# Side-chain replacements in a minibinder against a DUF302 domain-containing protein

The target was a DUF302 domain-containing protein from Bacillaceae.

Target sequence: MYHYTKSTTKSEQEVIESLEKAIKENEFGLLWKFEIHKKLEEKGLPYNQNITVFEVCNPKAASNVLEIDPMVSYFLPCKIVVIADDNEVKVGFVKPSVLIGLTENDKMDELVATIEAKLVNTIDQAIK

Starting binder: NNGEELSEEELEEDFRLMMDMMSAILAGALPATPEFMRLMEDIARRNPEARRAFELFLRIMRRLQ

Nothing was measured in a lab: every structure and outcome came from computational prediction.

## L26V + P31V

In the starting binder, the first reference, L26 made a backbone hydrogen bond to target Y2, and loop residue P31 rested on target Y47. The predicted binding outlook for this variant was negative. It could not be placed reliably on the target, so its contacts offered no explanation, though removing proline may have loosened the loop.

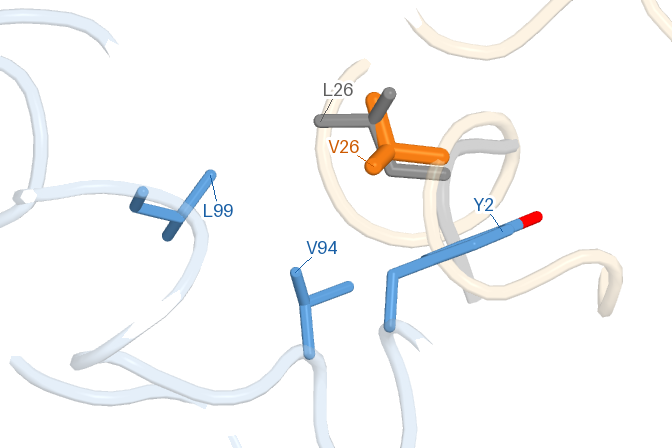
L26V near target Y2, V94 and L99, with the old side chain gray, the new one orange and target residues blue. Only one of the repeated predictions is pictured each time, with dashes for its possible hydrogen bonds; the text goes by what most predictions agree on, which may be fewer bonds.

## S23T + F36Y

S23 in helix 1 touched target K79, while F36 in helix 2 lay against target L40, L45 and Y47. The variant was predicted to outbind the reference and took its place. T23 stayed on K79. Y36 retained L40 and L45 and hydrogen-bonded to the backbone of target L45 and P46. Binder D20 also gained a salt bridge to target K79, and binder A29 a backbone hydrogen bond to target Y47. The tyrosine hydroxyl plausibly anchored the target loop, although neither replacement was tried alone.

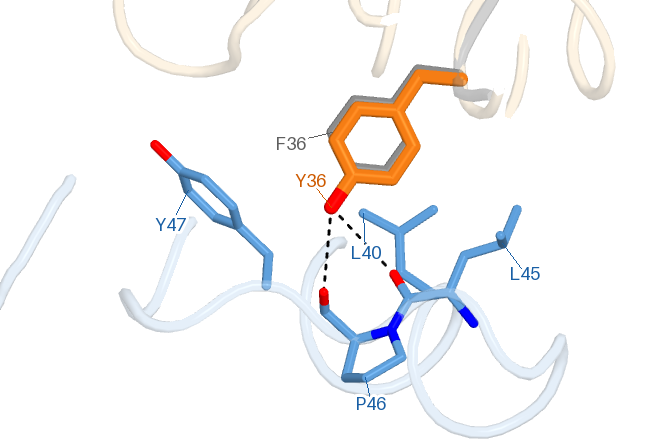
F36Y beside target L40, L45, P46 and Y47.

## E49F + A53M + I60Y

In helix 3, E49 grazed target Y74, A53 rested on it, and I60 met target F75, L99 and L102. Predicted affinity went down. F49 and M53 both reached target M71, but Y60 kept only L102. Tyrosine may have fitted this nonpolar patch less well than isoleucine, outweighing the added contacts.

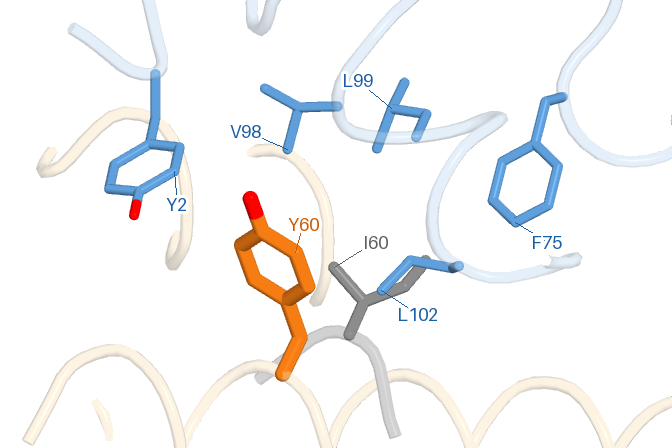
I60Y among target F75, V98, L99 and L102.

## D20S + L30V + I60V

D20 touched target F34, I36, V53 and K79; L30 lay on target Y47 and I51; I60 met target F75, L99 and L102. If tested, this variant would be expected to finish far behind the reference. No dependable binding arrangement emerged. Shortening three side chains together may have removed too much packing.

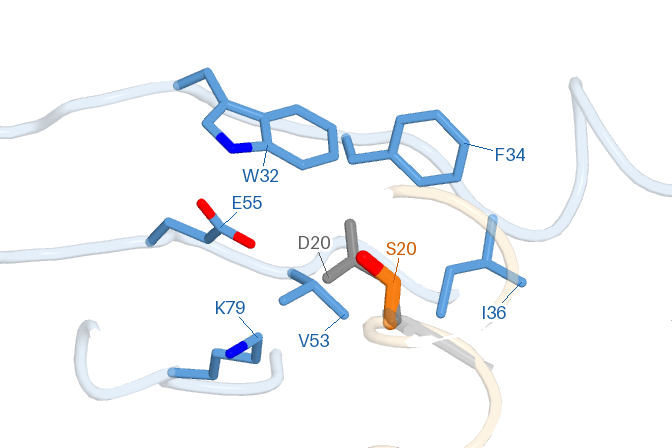
D20S near target F34, I36, V53, E55 and K79.

## M21K + L56T

M21 contacted target L40, and L56 leaned against target Y74 and F75. The computed binding outlook was strongly negative. The binder's position was uncertain, but putting a charge and a small polar group at hydrophobic contacts probably made them costlier to bury.

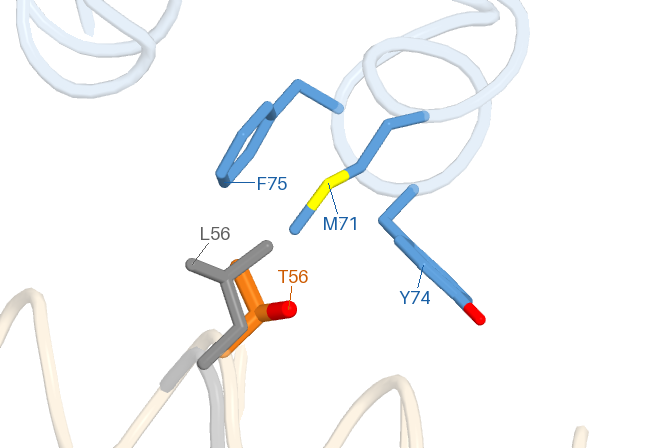
L56T near target M71, Y74 and F75, with the variant laid onto the earlier design's pose.

## R16K

R16 rested on target W32 and formed a salt bridge with target E55. The variant was predicted to roughly match the reference and was not kept. K16 retained W32 without the salt bridge, suggesting that this charge pair contributed little.

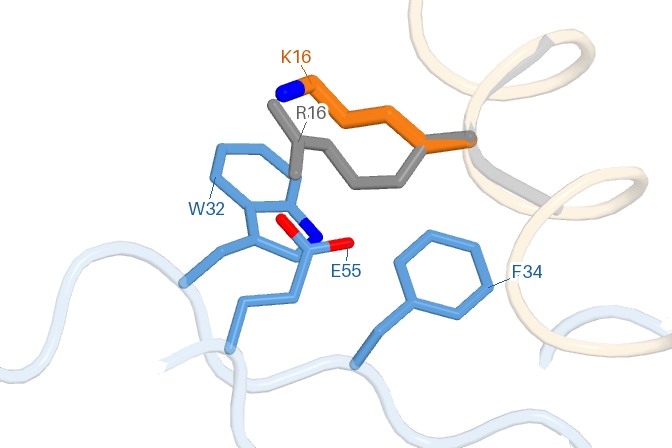
R16K beside target W32, F34 and E55.

## R16K + L30M + R52E

R16 contacted target W32 and E55, L30 touched target Y47 and I51, and R52 hydrogen-bonded to target Y74. Predicted affinity fell sharply. The new residues kept these partners except E55, but three links to the target loop disappeared: binder A29 to Y47, and binder E35's packing and Y36's hydrogen bond to L45. A disturbed grip on that loop may have mattered, as may the charge reversal at position 52.

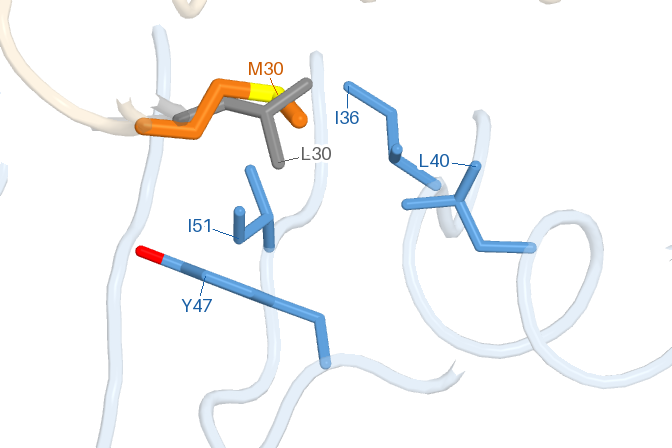
L30M among target I36, L40, Y47 and I51.

## D20A

D20 sat against target F34, I36 and V53, paired with target K79 but close to the negatively charged target E55. The variant was expected to come out ahead in a test, and it became the reference. A20 kept the nonpolar contacts. Relieving charge repulsion, and no longer stripping water from a carboxylate, probably outweighed the lost salt bridge.

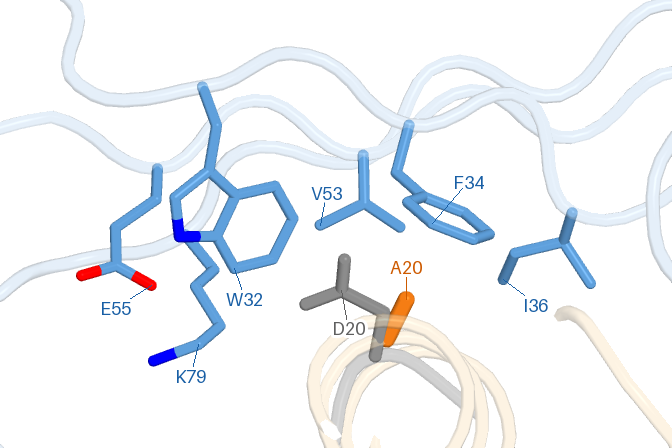
D20A near target F34, I36, V53, E55 and K79.

## G3N

G3, near the binder's amino terminus, had no lasting contact with the target. The predicted binding outlook was neutral, and the reference stayed. N3 also lay away from the interface, which likely explained the indifference.

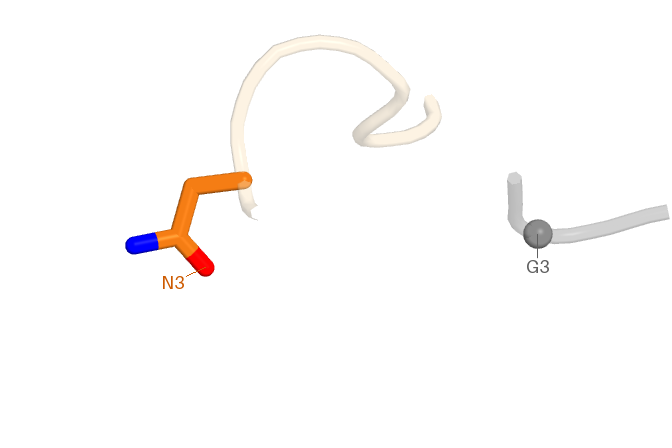
G3N, with the old binder laid onto the new pose and no target residue close enough to draw.

## L30M

L30, in the loop after helix 1, lay on target Y47 and I51. The binder with methionine there was predicted to underperform the reference. M30 additionally reached target I36, but binder Y36 lost its hydrogen bond to the backbone of target L45. The longer side chain may have shifted the neighboring loop contacts in this background.

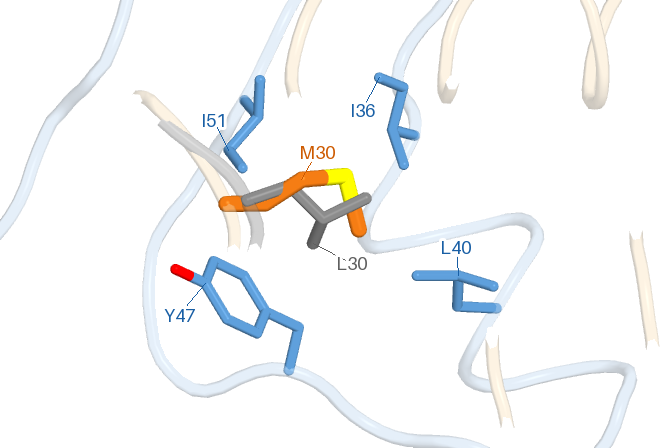
L30M beside target I36, L40, Y47 and I51.

## A29F + L30M

A29 made a backbone hydrogen bond to target Y47 and touched target I51 and I83, while L30 lay on Y47 and I51. Predicted affinity dropped. F29 spread over the target strands, including T5, V81 and I83, but M30 held only target I36, and binder Y36 again lost its bond to target L45. The added aromatic surface apparently did not offset these losses.

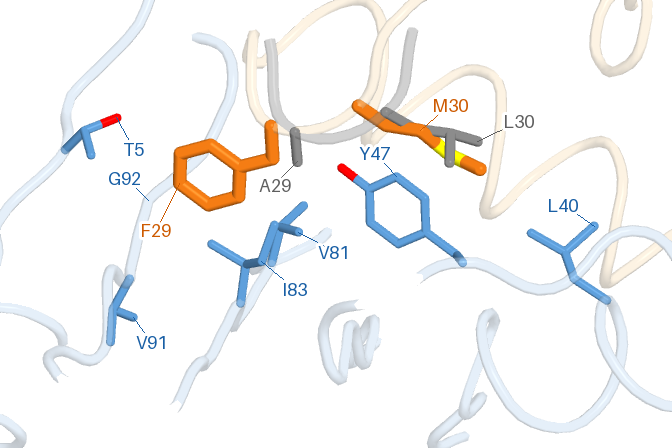
A29F + L30M near target T5, L40, Y47, V81 and I83.

## R16K + A27L + R63K

R16 lay on target W32 and F34, A27 scarcely reached target V81 and V94, and R63 touched target L102. In a test, this variant would be expected to beat the reference, so all three replacements were carried forward. Both lysines preserved the arginines' packing, while L27 settled against target H3, V81, F93 and V94. Binder E13 lost its salt bridge to target K39. Filling a largely nonpolar hollow was the likeliest benefit, although A27L was not isolated.

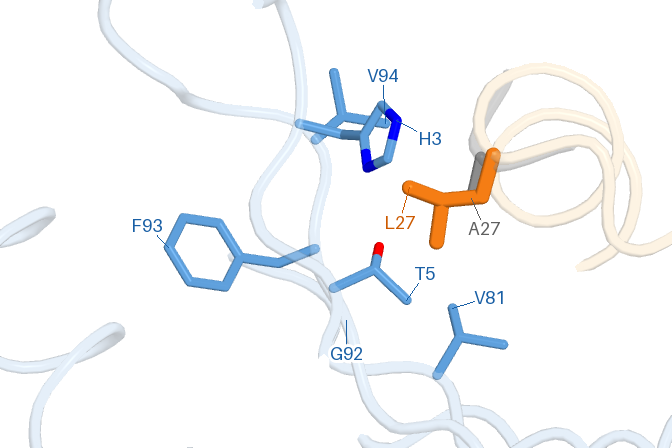
A27L among target H3, V81, F93 and V94.

## L39F + L64I

Binder L39 touched target K43 and L45, and L64 touched target Y2. The modelled binding outlook was negative. Both new residues kept those partners, but binder M19 left target K79 and binder E35 left target L45, while other contacts formed. These mixed changes gave no clear explanation.

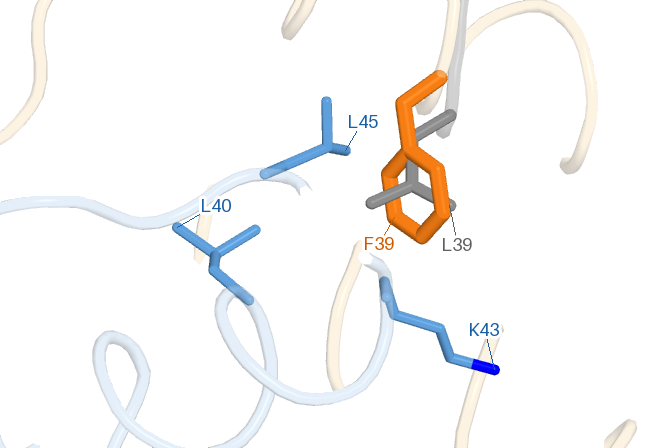
L39F beside target L40, K43 and L45.

## A20P

A20, within helix 1, rested on target I36 and V53. The variant was predicted to underperform the reference by a wide margin. P20 kept both partners and added target F34, so local packing did not explain the loss. Proline lacks the backbone amide hydrogen that a helix needs and probably strained this one.

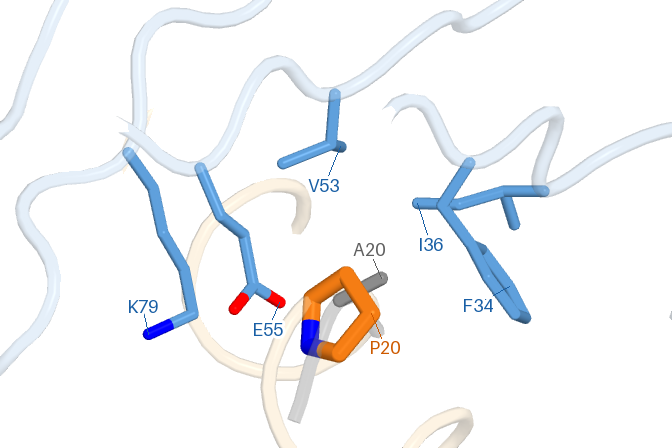
A20P near target F34, I36 and V53.

## E13Y + L39V

E13 only brushed target F34 and K39, while binder L39 lay against target K43 and L45. Predicted affinity declined. Y13 engaged target W32, F34 and K39, but V39 no longer reached L45, and binder D14 and L17 both lost K43. The losses around K43 and L45 may have exceeded what the tyrosine added.

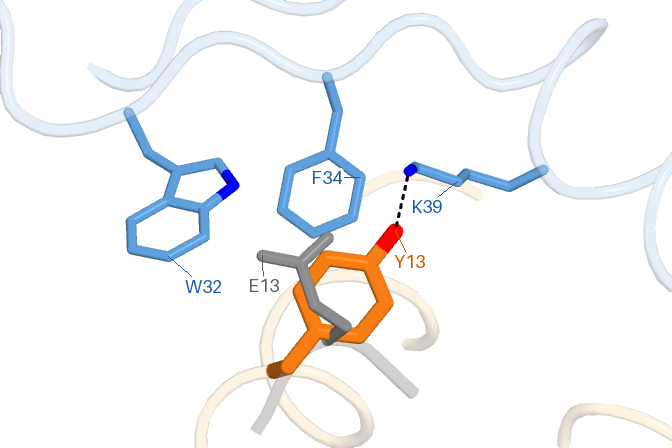
E13Y beside target W32, F34 and K39.

## L27A + Y36T

L27 contacted target H3, V81, F93 and V94, and Y36 held target L40, L45 and P46. If tested, this variant would be expected to trail the reference badly. A27 made only glancing contact, and T36 had no steady partner. Both were probably too short for their sites, though their shares of the loss could not be separated.

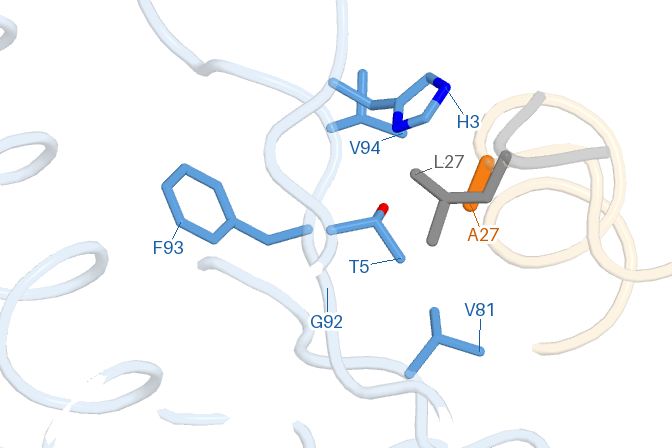
L27A among target H3, V81, F93 and V94.

## D14N + A29F + L30M

D14 formed a salt bridge with target K43, A29 contacted target Y47 and I83, and L30 lay on target Y47 and I51. The predicted binding outlook was about neutral, and the reference was retained. N14 hydrogen-bonded to K43, F29 added target T5, V81 and K90, and M30 touched target I36 and I51. Unlike in the earlier L30M variants, binder Y36 kept its bond to target L45. That may explain the tolerance, but whether D14N or the newer background was responsible remained unclear.

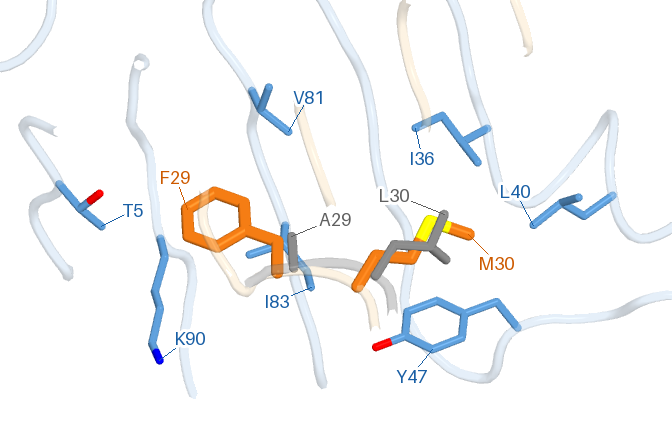
A29F + L30M near target T5, I36, Y47, V81, I83 and K90.

## D14E + L17I + L27S

D14 paired with target K43, L17 lay across target F34, K39 and K43, and L27 filled the hollow by target V81 and V94. Predicted affinity fell steeply. E14 lost the salt bridge, I17 kept only F34, and S27 hardly reached the target. A small polar residue likely suited the hollow poorly, and even the two conservative replacements came with lost contacts.

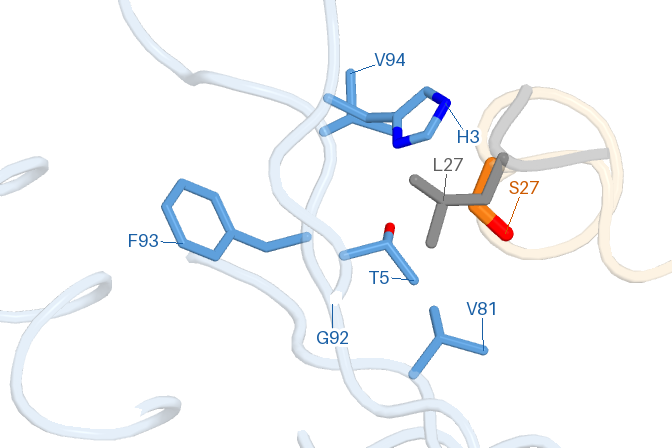
L27S among target H3, V81, F93 and V94.

## The resulting design

The best design was the R16K + A27L + R63K variant, which also carried S23T + F36Y and D20A. It was predicted to bind far better than the start, with a confidently modelled interface.

Final binder: NNGEELSEEELEEDFKLMMAMMTAILLGALPATPEYMRLMEDIARRNPEARRAFELFLRIMRKLQ

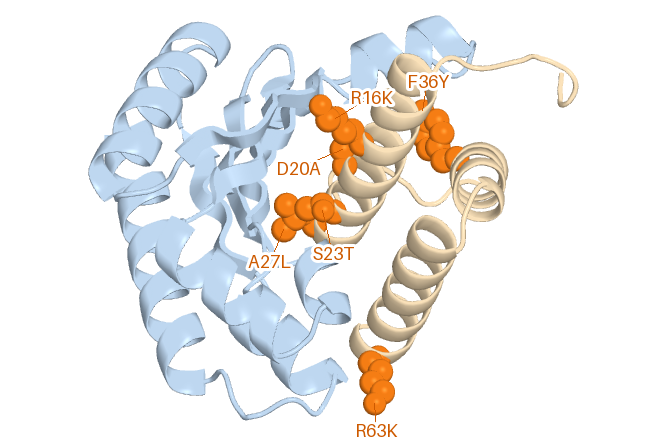
The final complex, with the target pale blue, the binder pale orange and side chains that differ from the start as orange spheres.

## What the predictions favored

On helix 1, the predictions favored a small, uncharged, helix-compatible residue at binder position 20, where alanine beat both aspartate and proline. They also favored designs with leucine at 27, facing target V81, F93 and V94, and with hydrophobic L17 and M21 retained.

At the target's L45 to Y47 loop, the preferred designs had tyrosine at binder position 36, supplying both packing and hydrogen bonds to the backbone, supported by leucines at 30 and 39. On helix 3, they kept aliphatic L56 and I60 against the patch formed by target F75, L99 and L102. Most of these preferences came from combined replacements and were less certain than the one at position 20.

The predictions argued against proline at that position, against small or polar residues at the large hydrophobic contacts, and against extra bulk that added contacts while loosening the hold on target L45.